Nanobody substitutions against a Paracoccus Rap1a domain protein

The target is a Rap1a immunity protein domain-containing protein from Paracoccus, possibly just one domain of it. The site is mostly helical, with a short adjoining loop.

Target sequence: MKRSLIILALSASPAVANPALETVCRDVAAVVYRGVEDGRSLHSFETGAEWAVGYIPTQPHSEERKMMLSAYMAGYAQGLIGGDSFATAADFFNTCISEGA

Starting nanobody (VHH) sequence: DVQLVESGGGLVQPGGSLRLSCAASGRTSSIDLMGWFRQAPGKEREFIGAIFLKDGFEYYALSEKGRFTISRDNSKNTLYLQMNSLRPEDTAVYYCAALAPDSDDPDRLKLYWGQGTLVTVSS

Structure prediction before any mutation:
Amino acid sequence: MKRSLIILALSASPAVANPALETVCRDVAAVVYRGVEDGRSLHSFETGAEWAVGYIPTQPHSEERKMMLSAYMAGYAQGLIGGDSFATAADFFNTCISEGA
Amino acid sequence: DVQLVESGGGLVQPGGSLRLSCAASGRTSSIDLMGWFRQAPGKEREFIGAIFLKDGFEYYALSEKGRFTISRDNSKNTLYLQMNSLRPEDTAVYYCAALAPDSDDPDRLKLYWGQGTLVTVSS
């Protein structure tokens, strides 16, 4: 675990961007964006959450399913208190990129 | 209609712990989400964490991860917030919120709020 983190840090290069990470972070941000819009409009959380966990192929109880549901709920909560869809999604994308998912 | 009543706020020293309660009453079987928010003096209300009642999935704001825990009494319609390692920056009015159908327009959802409970963290 500890030595794996050092190896990952050495392999990261801005010039050779990690396409898999960018794809994951873009998908997370898209789900956050929809969550904010749904929360601002008080659309059904259950319906939106079902959409979110289907945004990418996931297995029941998988980490990917939890990630999509967490992204949607995070956005929805910000929408409930008037948060901006673009700003919130952009913040999540940037955090996702910098932390490696 | 859903009514929410928070309790358990008070004065606590830095490093201390406090457990807040949110008692829900009324049409509680229709609640989709319950969550905790807070508002510090001069700041906007911010999200702490929430639970999706259908499957028990919990989510916490990243800034509060590890110190705060949401839990629920399955039989009492009560949501709890356990707060540990409290800091002066945690001083705020804490609000419970619930998302449920609007009693005046059941095809729409409404966000119900409690009155809030004050937590003061100070030496």

All structures and outcomes here are computed, and none is measured. Numbering runs sequentially along each chain. Every variant is made from the current lead, initially the starting nanobody.

1. Binder L33 in CDR1 touches target F45 and Y76, while F57 in CDR2 lies against target K66, L69, S70 and M73. What do L33K and F57E do to binding strength? Predicted strength falls sharply. The variant has no reliable placement, plausibly because charges now replace two hydrophobic contact residues.

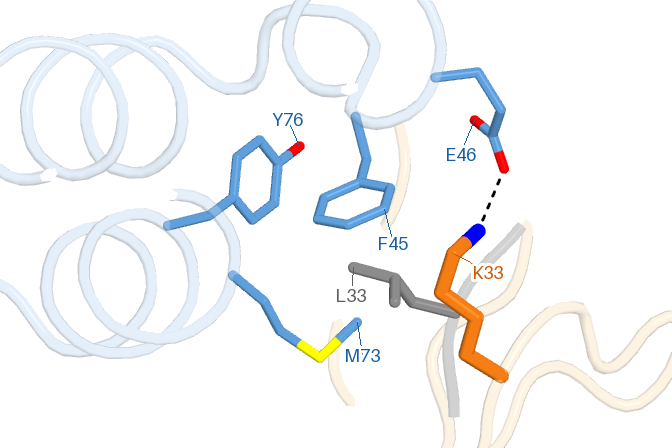
L33K is shown near target F45 and Y76, with the old side chain gray, the new one orange and target residues blue. The close-ups each come from a single predicted structure, whose polar contacts are dashed; a bond that most other predictions lack is treated as absent in the text.

2. Binder A50 in CDR2 grazes target M73, and L111 in CDR3 meets target L80. How do A50L and L111V affect binding? Negligibly, by prediction, so neither is kept. L50 reaches target M73 and A77, V111 trades target L80 for L42, and binder R45 gains target I81. Gains and losses may cancel.

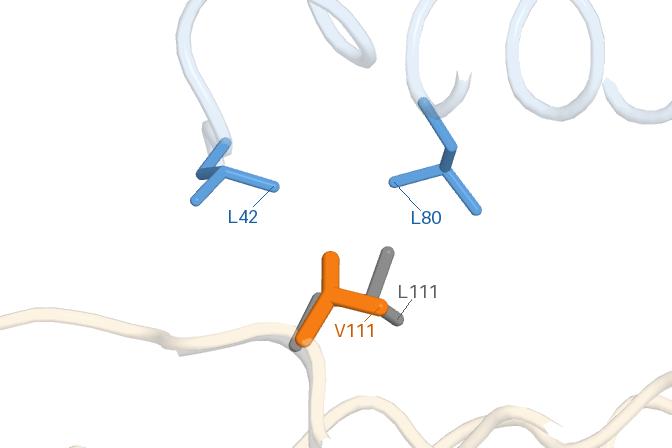
L111V is shown with target L42 and L80.

3. Binder L33 touches target F45 and Y76, and L99 in CDR3 shares that tyrosine. Is the L33M, L99V variant a poorer binder than the current lead? No, it is predicted to bind better, and it becomes the lead. M33 keeps both partners, while V99 switches to target L42 and L80. Binder D32 gains a hydrogen bond to the target F45 backbone, and binder L111 adds target L42. Flexible methionine and compact valine may together fit this hydrophobic patch better.

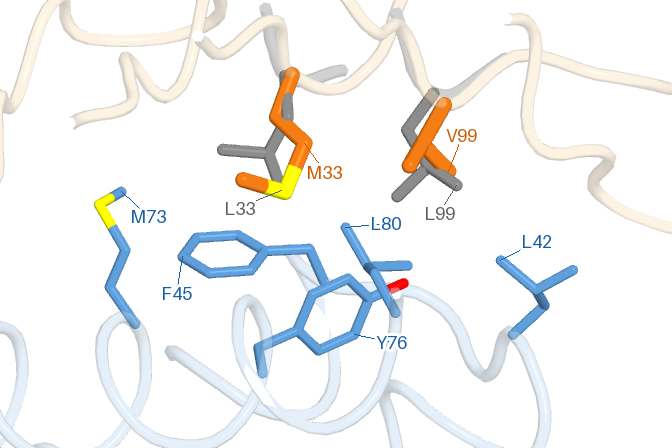
L33M and L99V are shown among target L42, F45, Y76 and L80.

4. Binder F52 in CDR2 rests against target F45 and E46. Is F52D harmful or helpful to the complex? Very harmful in the model, which finds no dependable binding position. Aspartate probably both removes aromatic packing and repels target E46.

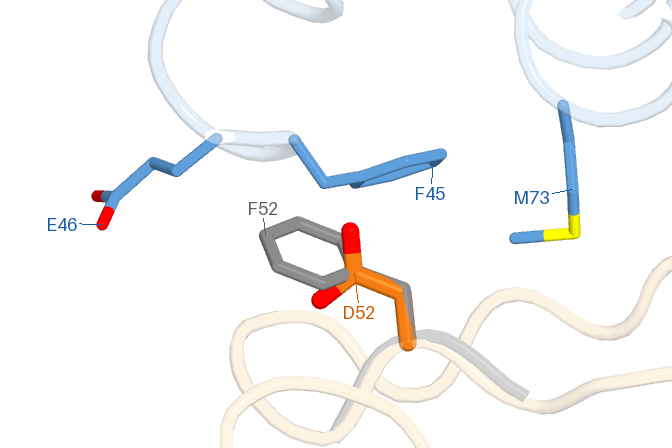
F52D is overlaid on the earlier pose beside target F45, E46 and M73.

5. Binder Y59 in CDR2 covers target S70, M73 and A74. Does Y59I make binding tighter, looser or the same? Looser, by prediction. Isoleucine keeps those partners, but the nanobody shifts. CDR3 gains hydrogen bonds to the target S41 and L42 backbone, while binder D32 loses its hydrogen bond and binder F52 and F57 lose target E46 and M73, respectively. The tyrosine may help set the binding angle.

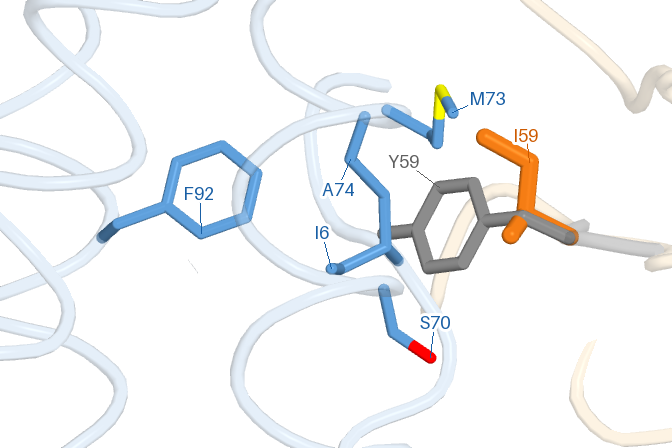
Y59I is shown with target S70, M73 and A74.

6. Binder F57 and Y59 together span target L69, S70, M73 and A74. Is F57Y with Y59W favourable or unfavourable? Strongly unfavourable for predicted binding. No trustworthy complex emerges, so contacts cannot explain the result, but keeping both residues aromatic appears insufficient.

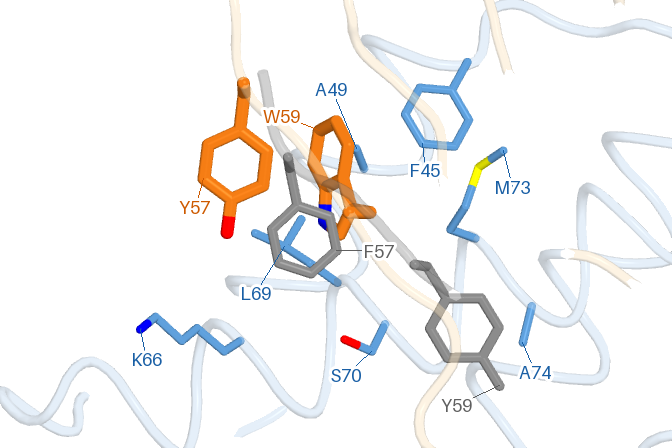
F57Y and Y59W are shown near target K66, L69, S70, M73 and A74.

7. Binder D32 touches target F45 and hydrogen-bonds to its backbone, while L111 meets target L42 and L80. How do D32A and L111V change binding strength? Computed strength drops steeply, and the nanobody's placement is uncertain. Variant 2 tolerates L111V in another setting, so suspicion falls on alanine's inability to make the side-chain hydrogen bond, though neither substitution is isolated.

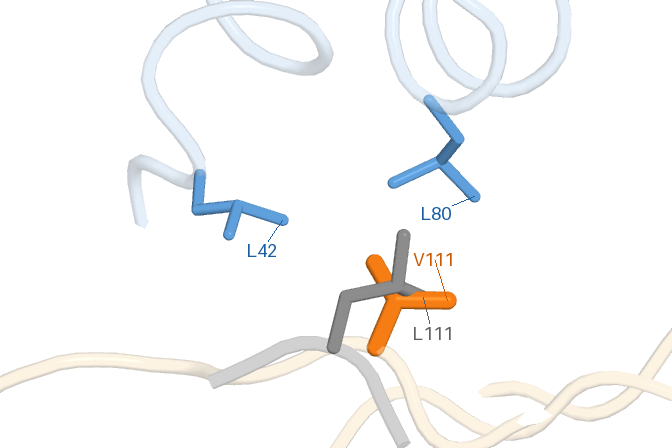
L111V is shown beside target L42 and L80.

8. Binder D32 bonds to the target F45 backbone, and M33 contacts target F45 and Y76. What is the impact of D32S with M33L? Strongly negative, the model suggests. S32 has no stable partner, L33 keeps both contacts and adds target M73, and binder L109 loses target S44. Serine may be too short for the backbone bond, and leucine's branched shape may also cost something.

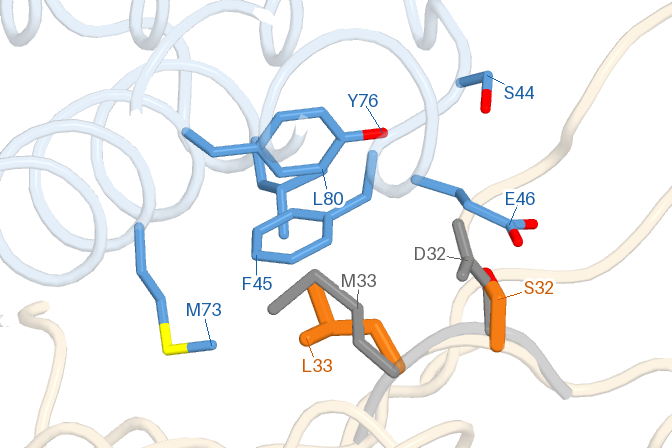
D32S and M33L are shown near target S44, F45, E46, M73 and Y76.

9. Binder F52 touches target F45 and E46, while K110 in CDR3 only brushes target L42. Does F52W with K110E make a poorer binder? No, a better one by prediction, and both are carried forward. W52 extends to target A49 and L69, while E110 stays marginal. Binder D55 gains a salt bridge to target R65, and binder F57 and L109 add target K66 and H43, respectively. Binder D32 loses its hydrogen bond, and V99 loses target L42. The larger ring is the likelier cause, but the charge reversal could contribute.

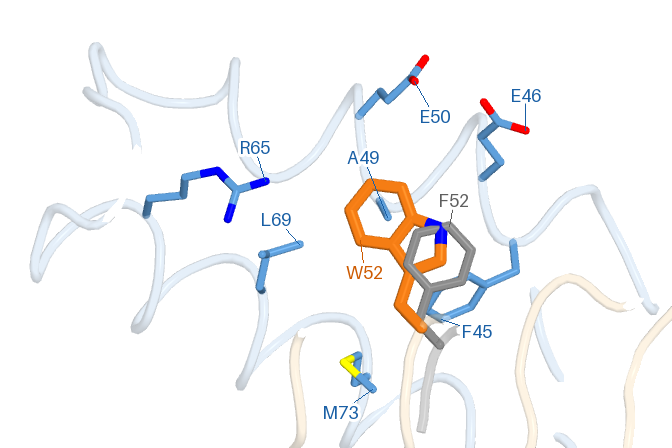
F52W is shown among target F45, E46, A49, R65 and L69.

10. Binder M33 sits against target F45 and Y76. Does M33L alone help or harm? It greatly harms the predicted complex. The nanobody moves, L33 meets target L69 and M73 instead, and binder W113 loses target I81. In this lead, unbranched methionine seems to fit beside the two target rings better than leucine can.

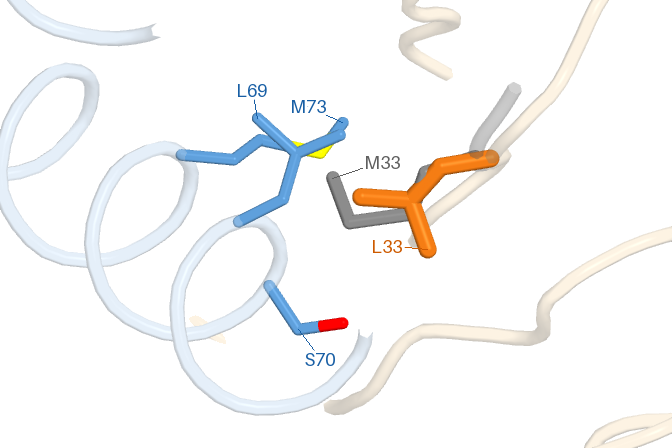
M33L is shown near target L69, S70 and M73, with the old binder overlaid on the new pose.

11. Binder Y59 covers target S70, M73 and A74. In CDR3, L109 lies along target loop residues L42, H43 and S44, bonding to L42 backbone to backbone. Is binding tighter, looser or the same with Y59R and L109F? Much looser, as modelled. Both retain their neighbours, and R59 hydrogen-bonds to the target S70 backbone, but the pose changes and F109 lacks the loop bond. Either the added charge or the bulkier ring could disturb the fit.

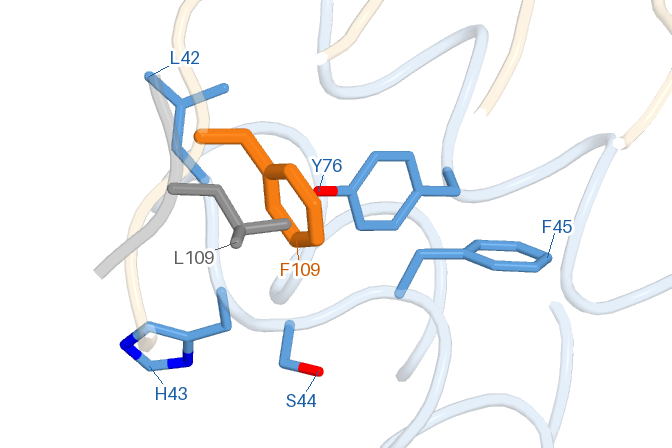
L109F is shown along target L42, H43, S44 and F45.

12. Binder D32 lies near the like charge of target E46, and A50 hardly reaches target M73. Is D32Q with A50Y favourable for binding? It is predicted to be unfavourable. Q32 touches target E46, and Y50 contacts target F45, M73 and A77, bonding to the M73 backbone. Target E46 gains a hydrogen bond from binder W52 but loses its salt bridge with binder K54. That loss, or crowding by tyrosine, may outweigh the additions.

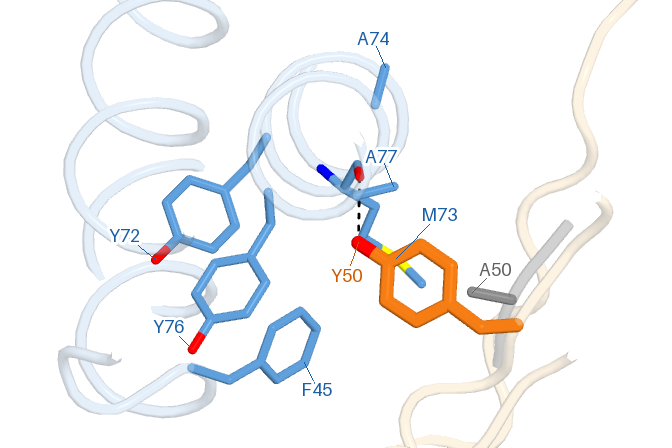
A50Y is shown among target F45, M73 and A77.

13. Binder A50 has only glancing contact with target M73. What does A50Y alone do to binding strength? Predicted strength decreases greatly. Y50 again touches target M73 and A77 and makes the backbone bond. Binder V99 regains target L42, while binder L109 loses target H43. Tyrosine may be too bulky where leucine seems tolerable, and the milder loss in variant 12 suggests that D32Q partly compensates.

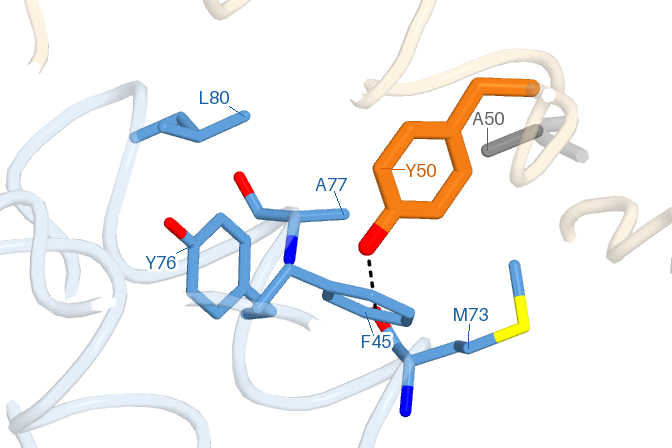
A50Y is shown near target M73, Y76 and A77.

14. Binder F57 contacts target K66, L69, S70 and M73, and V99 touches target L80. How would you describe the effect of F57W with V99I? Very negative, by prediction. I99 keeps its partner, but W57 loses target K66, and binder W52 loses target A49 and L69. One or both larger side chains may keep CDR2 from seating closely.

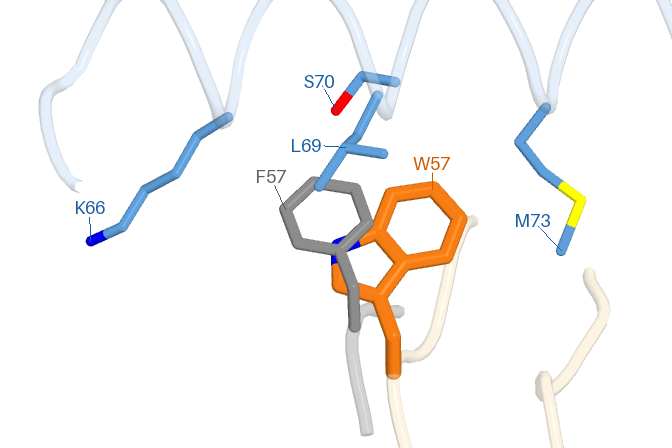
F57W is shown with target K66, L69, S70 and M73.

15. Binder F57 and Y59 line the target helix from K66 to A74. Is the F57Q, Y59W variant poorer than the current lead? Yes, it is expected to bind far more poorly, and it finds no convincing pose. Sharing this result with variant 6 makes Y59W suspect, although both variants also replace F57.

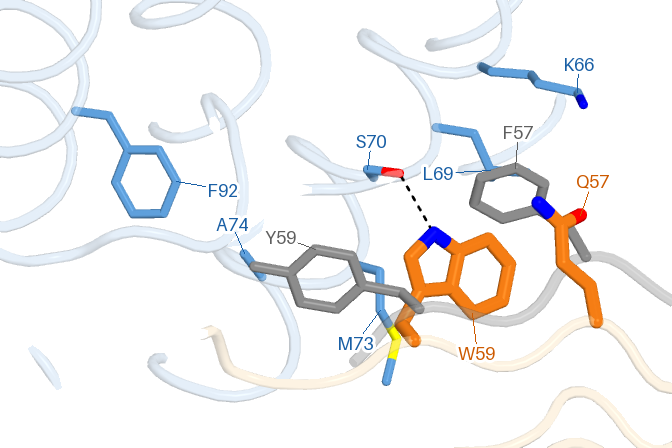
F57Q and Y59W are shown near target K66, L69, S70, M73 and A74.

16. Binder D32 sits close to the similarly negative target E46. Is D32E harmful or helpful? Helpful in the prediction, and it joins the lead. E32 touches target E46 and hydrogen-bonds to target S44 and the backbone of F45 and E46. One extra methylene apparently lets the carboxylate reach the start of this helix, where backbone NH groups are typically free. That seems to outweigh the remaining repulsion and the loss of binder K54's salt bridge to target E46.

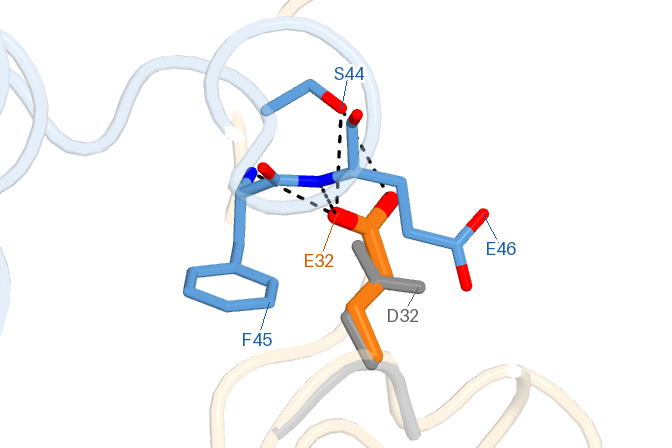
D32E is shown with target S44, F45 and E46.

17. Binder E32 bonds to target S44, F45 and E46, and L111 contacts target L42 and L80. Do E32Y and L111S leave binding tighter, looser or the same? Far looser, as computed. Y32 touches target F45 and E46 without those bonds, and S111 scarcely reaches either leucine. Binder W52 exchanges packing against target E46 for a hydrogen bond. Losing a polar anchor and a hydrophobic contact together probably explains the drop, and the lead stays unchanged.

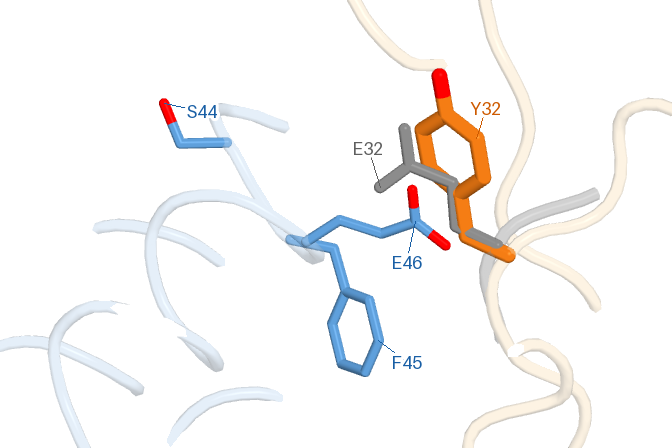
E32Y is shown beside target S44, F45 and E46.

The best design is variant 16, carrying D32E, L33M, F52W, L99V and K110E. Its interface is modelled with confidence, and it is predicted to bind far better than the starting nanobody.

Final sequence: DVQLVESGGGLVQPGGSLRLSCAASGRTSSIEMMGWFRQAPGKEREFIGAIWLKDGFEYYALSEKGRFTISRDNSKNTLYLQMNSLRPEDTAVYYCAAVAPDSDDPDRLELYWGQGTLVTVSS

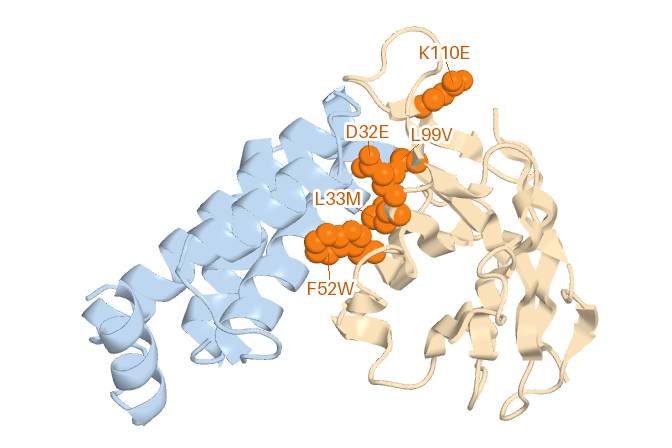
The whole final complex shows the target in pale blue and the binder in pale orange, with side chains that differ from the start as orange spheres.

Against this target, the predictions favor a closely fitted hydrophobic surface with a few polar anchors. Around target F45, they favor binder E32 for backbone hydrogen bonds, flexible M33 and broad W52. Along the target helix bearing M73, they favor keeping binder F57 and Y59, with D55 pairing with target R65 and framework F37, F47 and W113 covering target A77 and I81. In CDR3, aliphatic V99, L109 and L111 cover target L42, Y76 and L80 between them, while R108 and L109 bond to the target backbone.

The predictions disfavor aspartate at binder position 52, tyrosine at 50, isoleucine at 59 and a return to leucine at 33. Paired substitutions also caution, less directly, against charges at 33, 57 or 59, tryptophan at 57 or 59, and very small residues at 32 or 111. Extra contacts alone do not ensure better predicted binding, particularly when they displace existing ones.